Biochemist: The site on this molybdopterin synthase sulfur carrier subunit, from a Candidatus Acetothermia bacterium, mixes greasy side chains with charged groups and loop backbone. How does a binder cover the first while satisfying the rest?

The target sequence is: MKVTVKIFFSFKEEVDGDNILIDLPAGAKVSDAFVNLSRRFPTLSKRLFAPSGEIHRHLSALVNGTNVTFRQGCNTGLKDGDTLTILPPVGGG

The starting 64-residue minibinder is: SPRARAEYDEAAKIKASNAQQFPDYVKRKRKEGGGAEADIKRVRELYNDFEVNINRMMAILAQQ

Structural biologist: It lays two helices across the site. Every structure and binding effect here is computed, not measured. Each design is compared with the parent, meaning the best binder so far.

Biochemist: What does N18V do in the binder's first helix?

Structural biologist: Asn18 hydrogen-bonds to target Asn67. Predicted affinity increases with valine, and this becomes the parent. Val18 rests against target Asn67 and Phe70, while binder Glu7 gains a hydrogen bond to the backbone of target Phe9. Nonpolar cover beside the Phe70 ring probably outweighs the lost hydrogen bond.

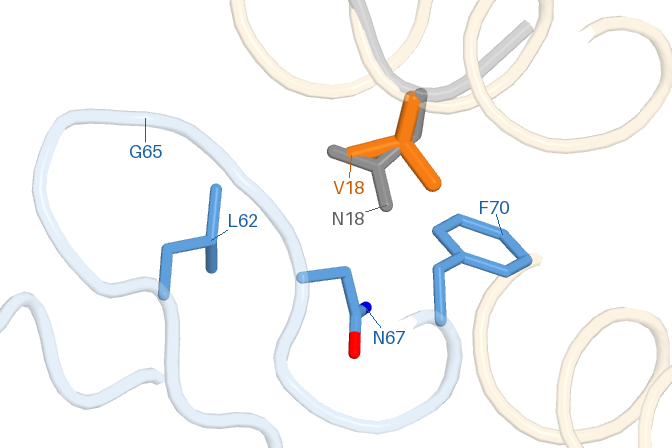
N18V near target Leu62, Gly65, Asn67 and Phe70, with the old side chain gray, the new one orange and target residues blue. These views use one predicted model apiece and draw its polar contacts as dashes; a bond that most other predictions lack is treated as absent in the text.

Biochemist: And K31A, in the same helix?

Structural biologist: Lys31 has no lasting contact with the target. The replacement is predicted to be harmless, and the parent stays. Alanine makes no steady contact either, so the position seems to lie outside the interface.

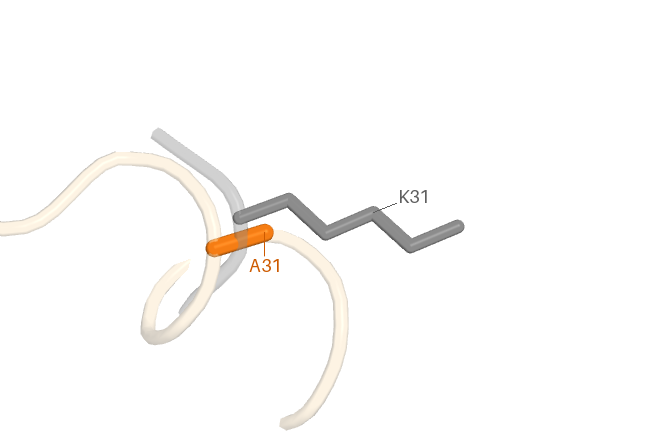
K31A, with no target residue close enough to draw.

Biochemist: What about Q21I?

Structural biologist: Gln21 hydrogen-bonds to the backbone of target Gly65 and Asn67 and leans on Thr66 and Phe70. The modelled interface deteriorates sharply, so glutamine stays. Isoleucine retains only Phe70, and binder Val18 loses target Asn67. Without an amide, the side chain probably leaves that loop's backbone short of partners.

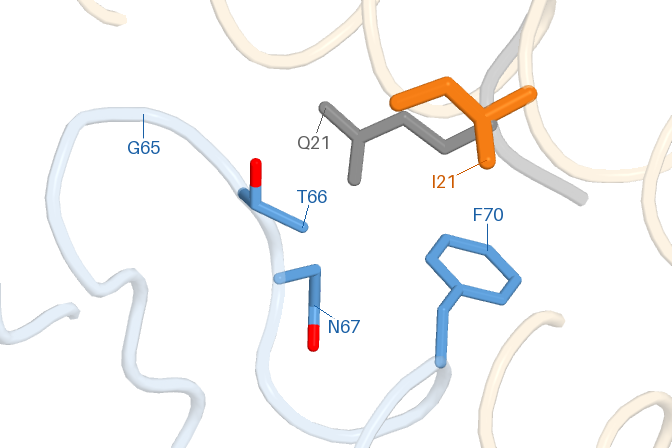
Q21I beside target Gly65, Thr66, Asn67 and Phe70.

Biochemist: In the second helix, how does V43Y fare?

Structural biologist: Val43 sits against target Phe70. Predicted affinity decreases greatly, and the design is dropped. Tyrosine still touches Phe70, so the contacts alone don't explain it. Its ring may be too bulky for the space valine fills.

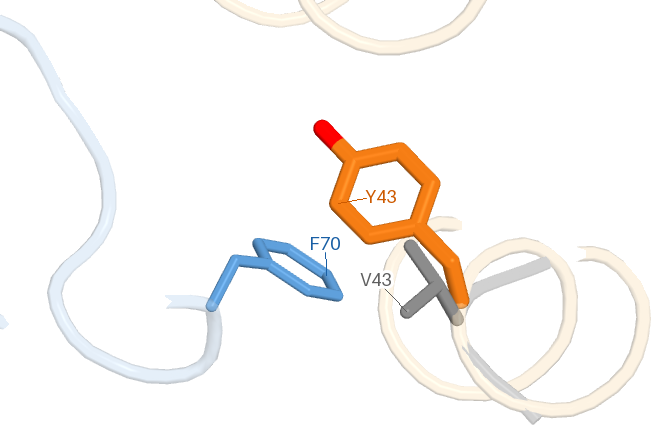
V43Y beside target Phe70, with the old binder laid onto the new pose.

Biochemist: What happens with E10M + F50L?

Structural biologist: Glu10 forms a salt bridge with target Lys6 and touches Phe8, while binder Phe50 lies against target Ser60. The modelled interaction gets weaker, so neither is kept. Met10 holds Phe8 but cannot form the salt bridge, and Leu50 only grazes target Ser60 and Asn67. Either the lost charge or the lost ring could be responsible.

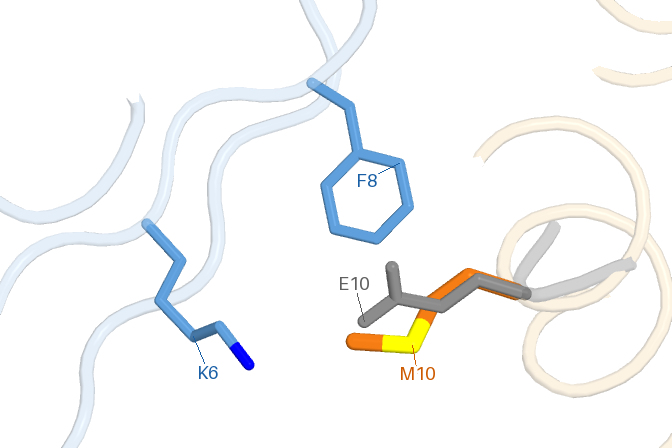
E10M beside target Lys6 and Phe8.

Biochemist: And D49S?

Structural biologist: Asp49 makes a salt bridge with target Arg57 and touches His58. Predicted affinity holds about level, leaving the parent in place. Serine hydrogen-bonds to His58, which may make up for the missing ion pair.

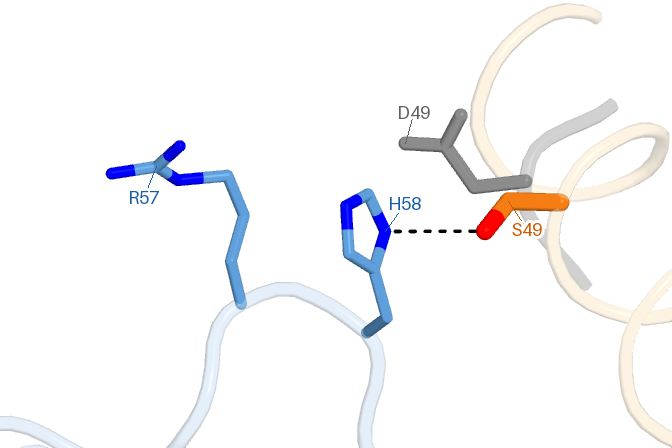
D49S near target Arg57 and His58.

Biochemist: What does L46M do?

Structural biologist: Leu46 rests on target Thr69. The modelled interface is essentially unchanged, and leucine stays. Methionine covers the same threonine, as one might expect from a nonpolar side chain of similar size.

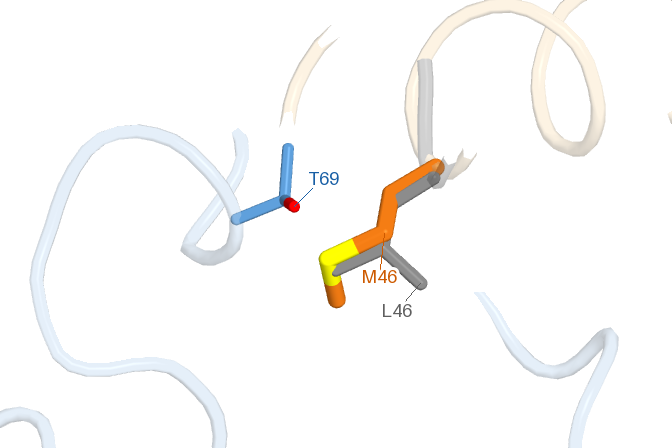
L46M beside target Thr69.

Biochemist: And L46D, at the same position?

Structural biologist: Starting again from leucine against target Thr69, this too is predicted to be harmless, and is not adopted. Aspartate keeps the contact and adds a hydrogen bond to Thr69. Threonine offers both a methyl and a hydroxyl, which may be why either kind of partner serves.

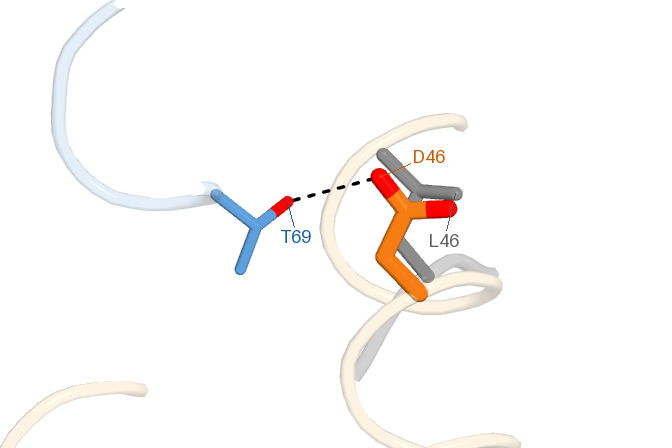
L46D beside target Thr69.

Biochemist: How does E7V + V18E turn out?

Structural biologist: Glu7 hydrogen-bonds to the backbone of target Phe9 and pairs with Lys12; binder Val18 touches target Asn67 and Phe70. The combination is predicted to be harmful and is discarded. Val7 reaches target Phe8 but loses both polar links. Glu18 hydrogen-bonds to Asn67 and gives up Phe70, resembling the original asparagine. That fits a nonpolar preference at position 18, though the two effects cannot be separated.

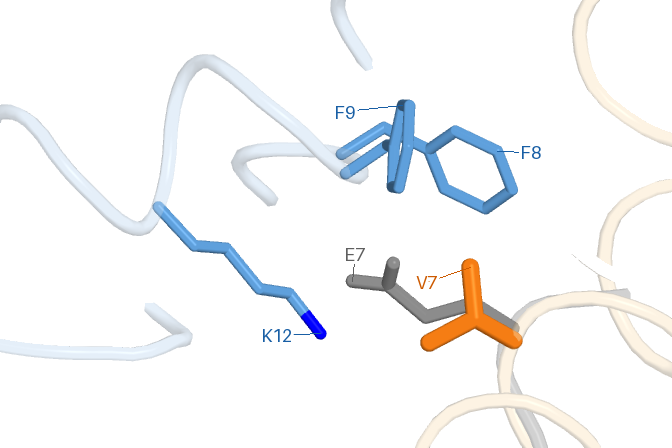
E7V near target Phe8, Phe9 and Lys12.

Biochemist: What about V43F?

Structural biologist: The parent's Val43 contacts target Phe70. The modelled interaction gets much weaker, so valine remains. Phenylalanine touches target Thr69 as well as Phe70, yet fares poorly, as tyrosine does. This points to bulk as the likely trouble, since there is no hydroxyl to blame.

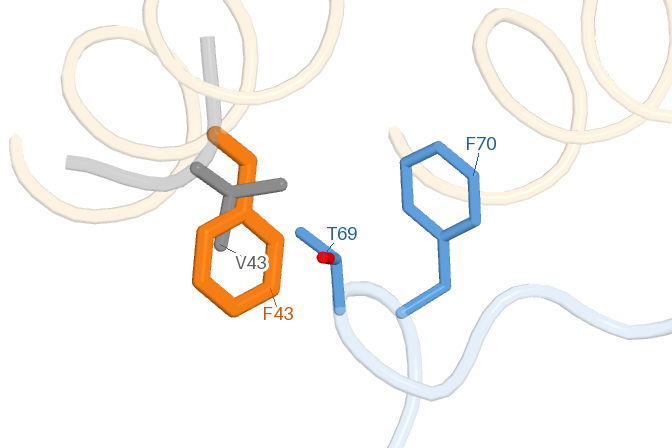
V43F beside target Thr69 and Phe70.

Biochemist: Back in the first helix, what does A11L do?

Structural biologist: Ala11 just brushes target Phe8. Predicted affinity barely moves, and the parent stands. Leucine settles against Phe8, but binder Met57 loses its contact with that ring, so one contact may simply replace another.

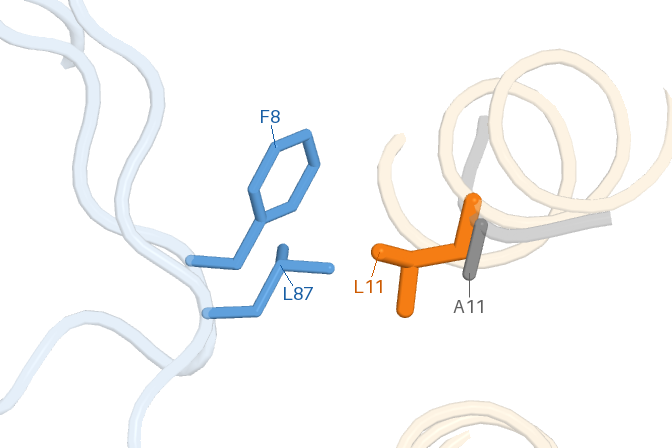
A11L near target Phe8 and Leu87.

Biochemist: And E10Q + D49Y?

Structural biologist: Glu10 pairs with target Lys6 and touches Phe8; binder Asp49 pairs with target Arg57 and touches His58. The modelled interaction stays about as strong, and neither replacement is carried forward. Gln10 keeps Phe8 and Tyr49 keeps His58, but both salt bridges go. Binder Glu7 now pairs with target Lys6, perhaps compensating. Neither original bridge looks indispensable.

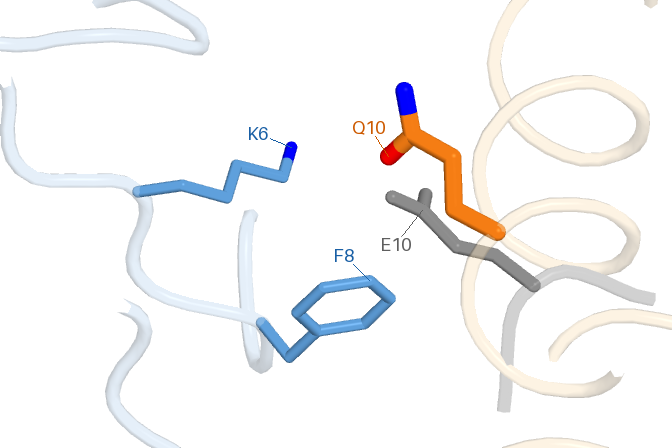
E10Q beside target Lys6 and Phe8.

Biochemist: What comes of A6R + E7P?

Structural biologist: Ala6 has no steady target contact, while Glu7 bonds to the backbone of target Phe9 and pairs with Lys12. The modelled interface improves, and both replacements enter the parent. Arg6 finds no steady partner, Pro7 only skims target Phe8, and binder Ile14 loses target Leu62, so the contacts don't explain the gain. Proline might reshape the early turns of the helix, but neither replacement can be credited alone.

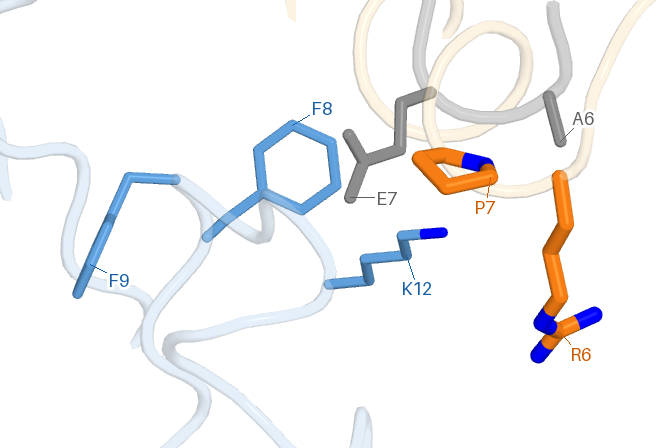
A6R + E7P near target Phe8, Phe9 and Lys12.

Biochemist: On that parent, how does V43L fare?

Structural biologist: Valine is the residue seen against target Phe70. Predicted affinity decreases steeply, and leucine is rejected. It touches target Thr69 but misses Phe70. All three larger residues do badly here, suggesting a tight space suited to valine's compact, branched shape.

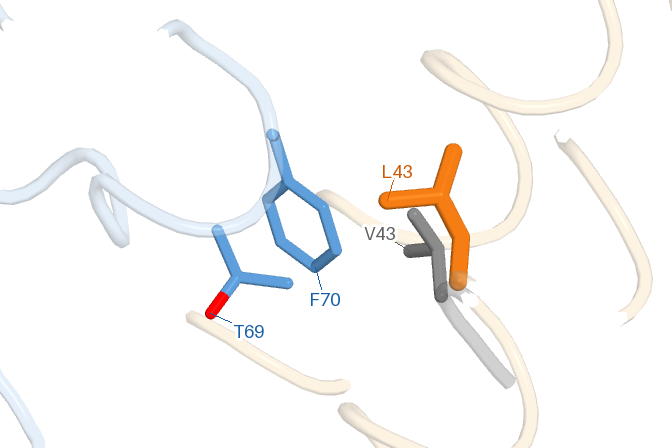
V43L beside target Thr69 and Phe70.

Biochemist: What does F22T do?

Structural biologist: Binder Phe22 lies against target Phe70. The replacement is predicted to be very harmful, so phenylalanine stays. Threonine still touches Phe70, but binder Gln21 loses target Thr66, and binder Arg28 loses its hydrogen bond to the Phe70 backbone. The large ring probably helps hold this whole patch in register.

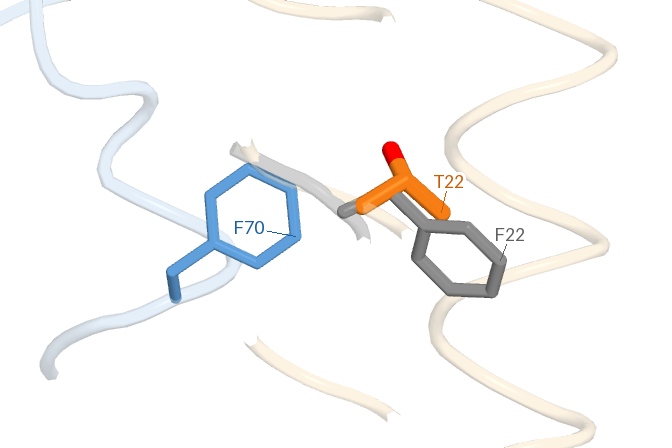
F22T beside target Phe70.

Biochemist: And F22S + M57S?

Structural biologist: Phe22 contacts target Phe70, and binder Met57 nestles among target Phe8, Phe9, Leu87 and Val90. The modelled interface deteriorates severely, and the parent is retained. No reliable binding arrangement emerges, so the serines' contacts are unknown. Removing nonpolar bulk from both patches is a plausible cause, but shrinking Phe22 is already costly in the predictions, so the share due to Met57 is unclear.

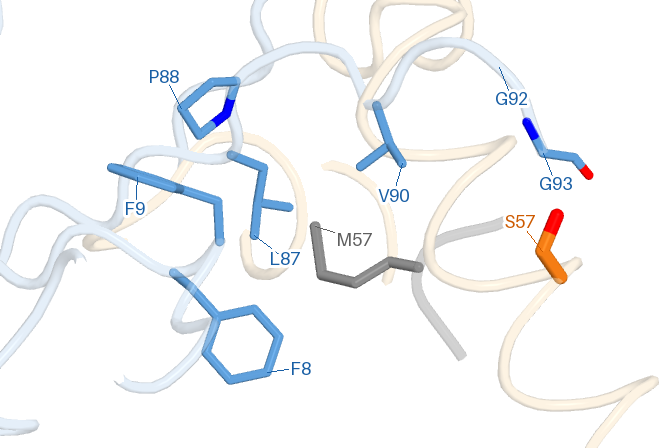
M57S laid onto the earlier design's pose, near target Phe8, Phe9, Leu87, Pro88 and Val90.

Biochemist: What about A11L, now with Arg6 and Pro7 present?

Structural biologist: In this parent, Ala11 already rests on target Phe8. The modelled interaction gets stronger, and Leu11 is carried forward. Leucine contacts the same ring and may cover it more fully, though binder Ile14 loses target Leu87. The same replacement was neutral earlier, so its value seems to depend on its neighbors, perhaps on Pro7 one helical turn away.

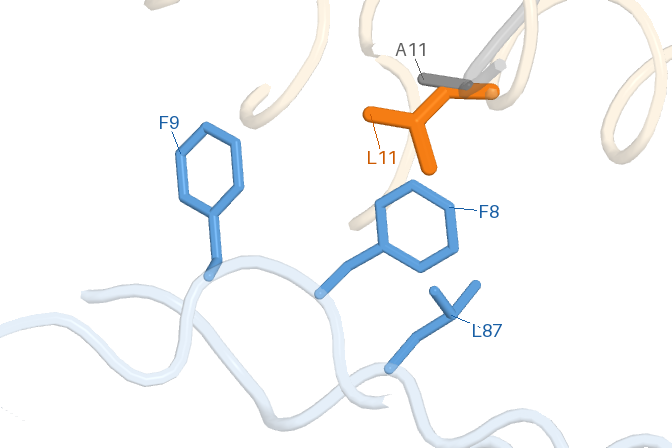
A11L near target Phe8, Phe9 and Leu87.

Biochemist: And L11R?

Structural biologist: Leu11 lies against target Phe8. Predicted affinity decreases drastically, so leucine stays. The complex cannot be modelled with confidence, leaving arginine's contacts uncertain. A long, charged side chain is probably hard to accommodate in this nonpolar patch, where alanine and leucine both fit.

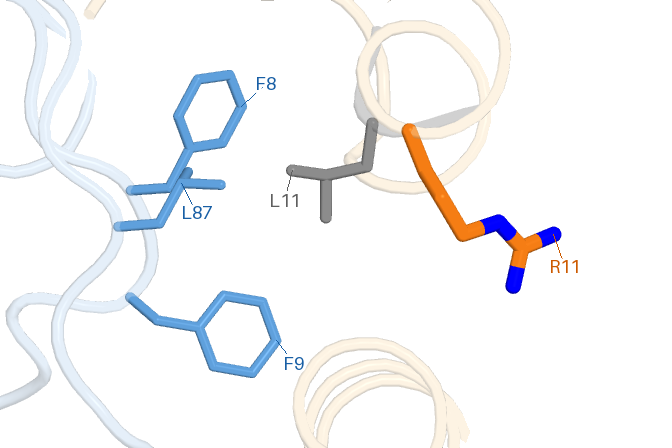
L11R laid onto the earlier design's pose, near target Phe8, Phe9 and Leu87.

Biochemist: Which design is best overall?

Structural biologist: The one carrying A6R + E7P + A11L + N18V. Its predicted affinity is far above that of the start, and its interface is modelled with confidence.

Its sequence is: SPRARRPYDELAKIKASVAQQFPDYVKRKRKEGGGAEADIKRVRELYNDFEVNINRMMAILAQQ

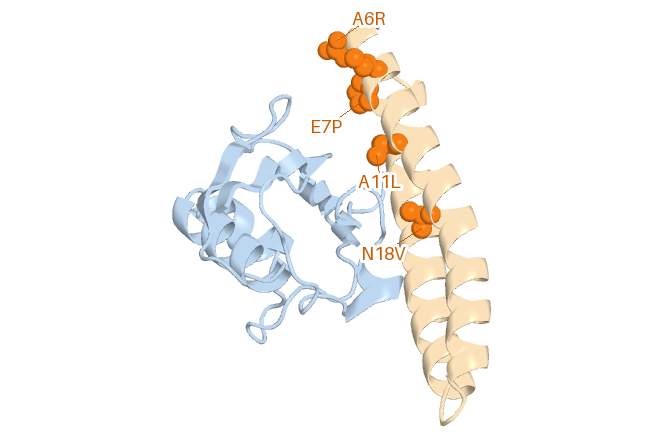
The whole final complex, with the target pale blue, the binder pale orange and side chains that differ from the start as orange spheres.

Biochemist: So what does this target want from a binder?

Structural biologist: The predictions favor close-fitting cover of two nonpolar patches. Around target Phe70, that means valine at binder position 18, a large ring at 22 and compact valine at 43. Binder Tyr25 and Arg28 also contact Phe70, though neither is varied. Alongside, Gln21 supplies an amide for the target's loop backbone.

Around target Phe8, Phe9, Leu87 and Val90, the best model uses nonpolar binder residues: Leu11, Ile14, Phe50, Met57, Ile60 and Leu61. Only Leu11 is tested alone, and it is favored in the company of Arg6 and Pro7. Binder positions 31, 46 and 49 look tolerant, and the salt bridges from Glu10 and Asp49 appear replaceable.

The predictions argue against enlarging binder Val43, shrinking Phe22, trading the amide of Gln21 for a hydrocarbon, or placing arginine at position 11.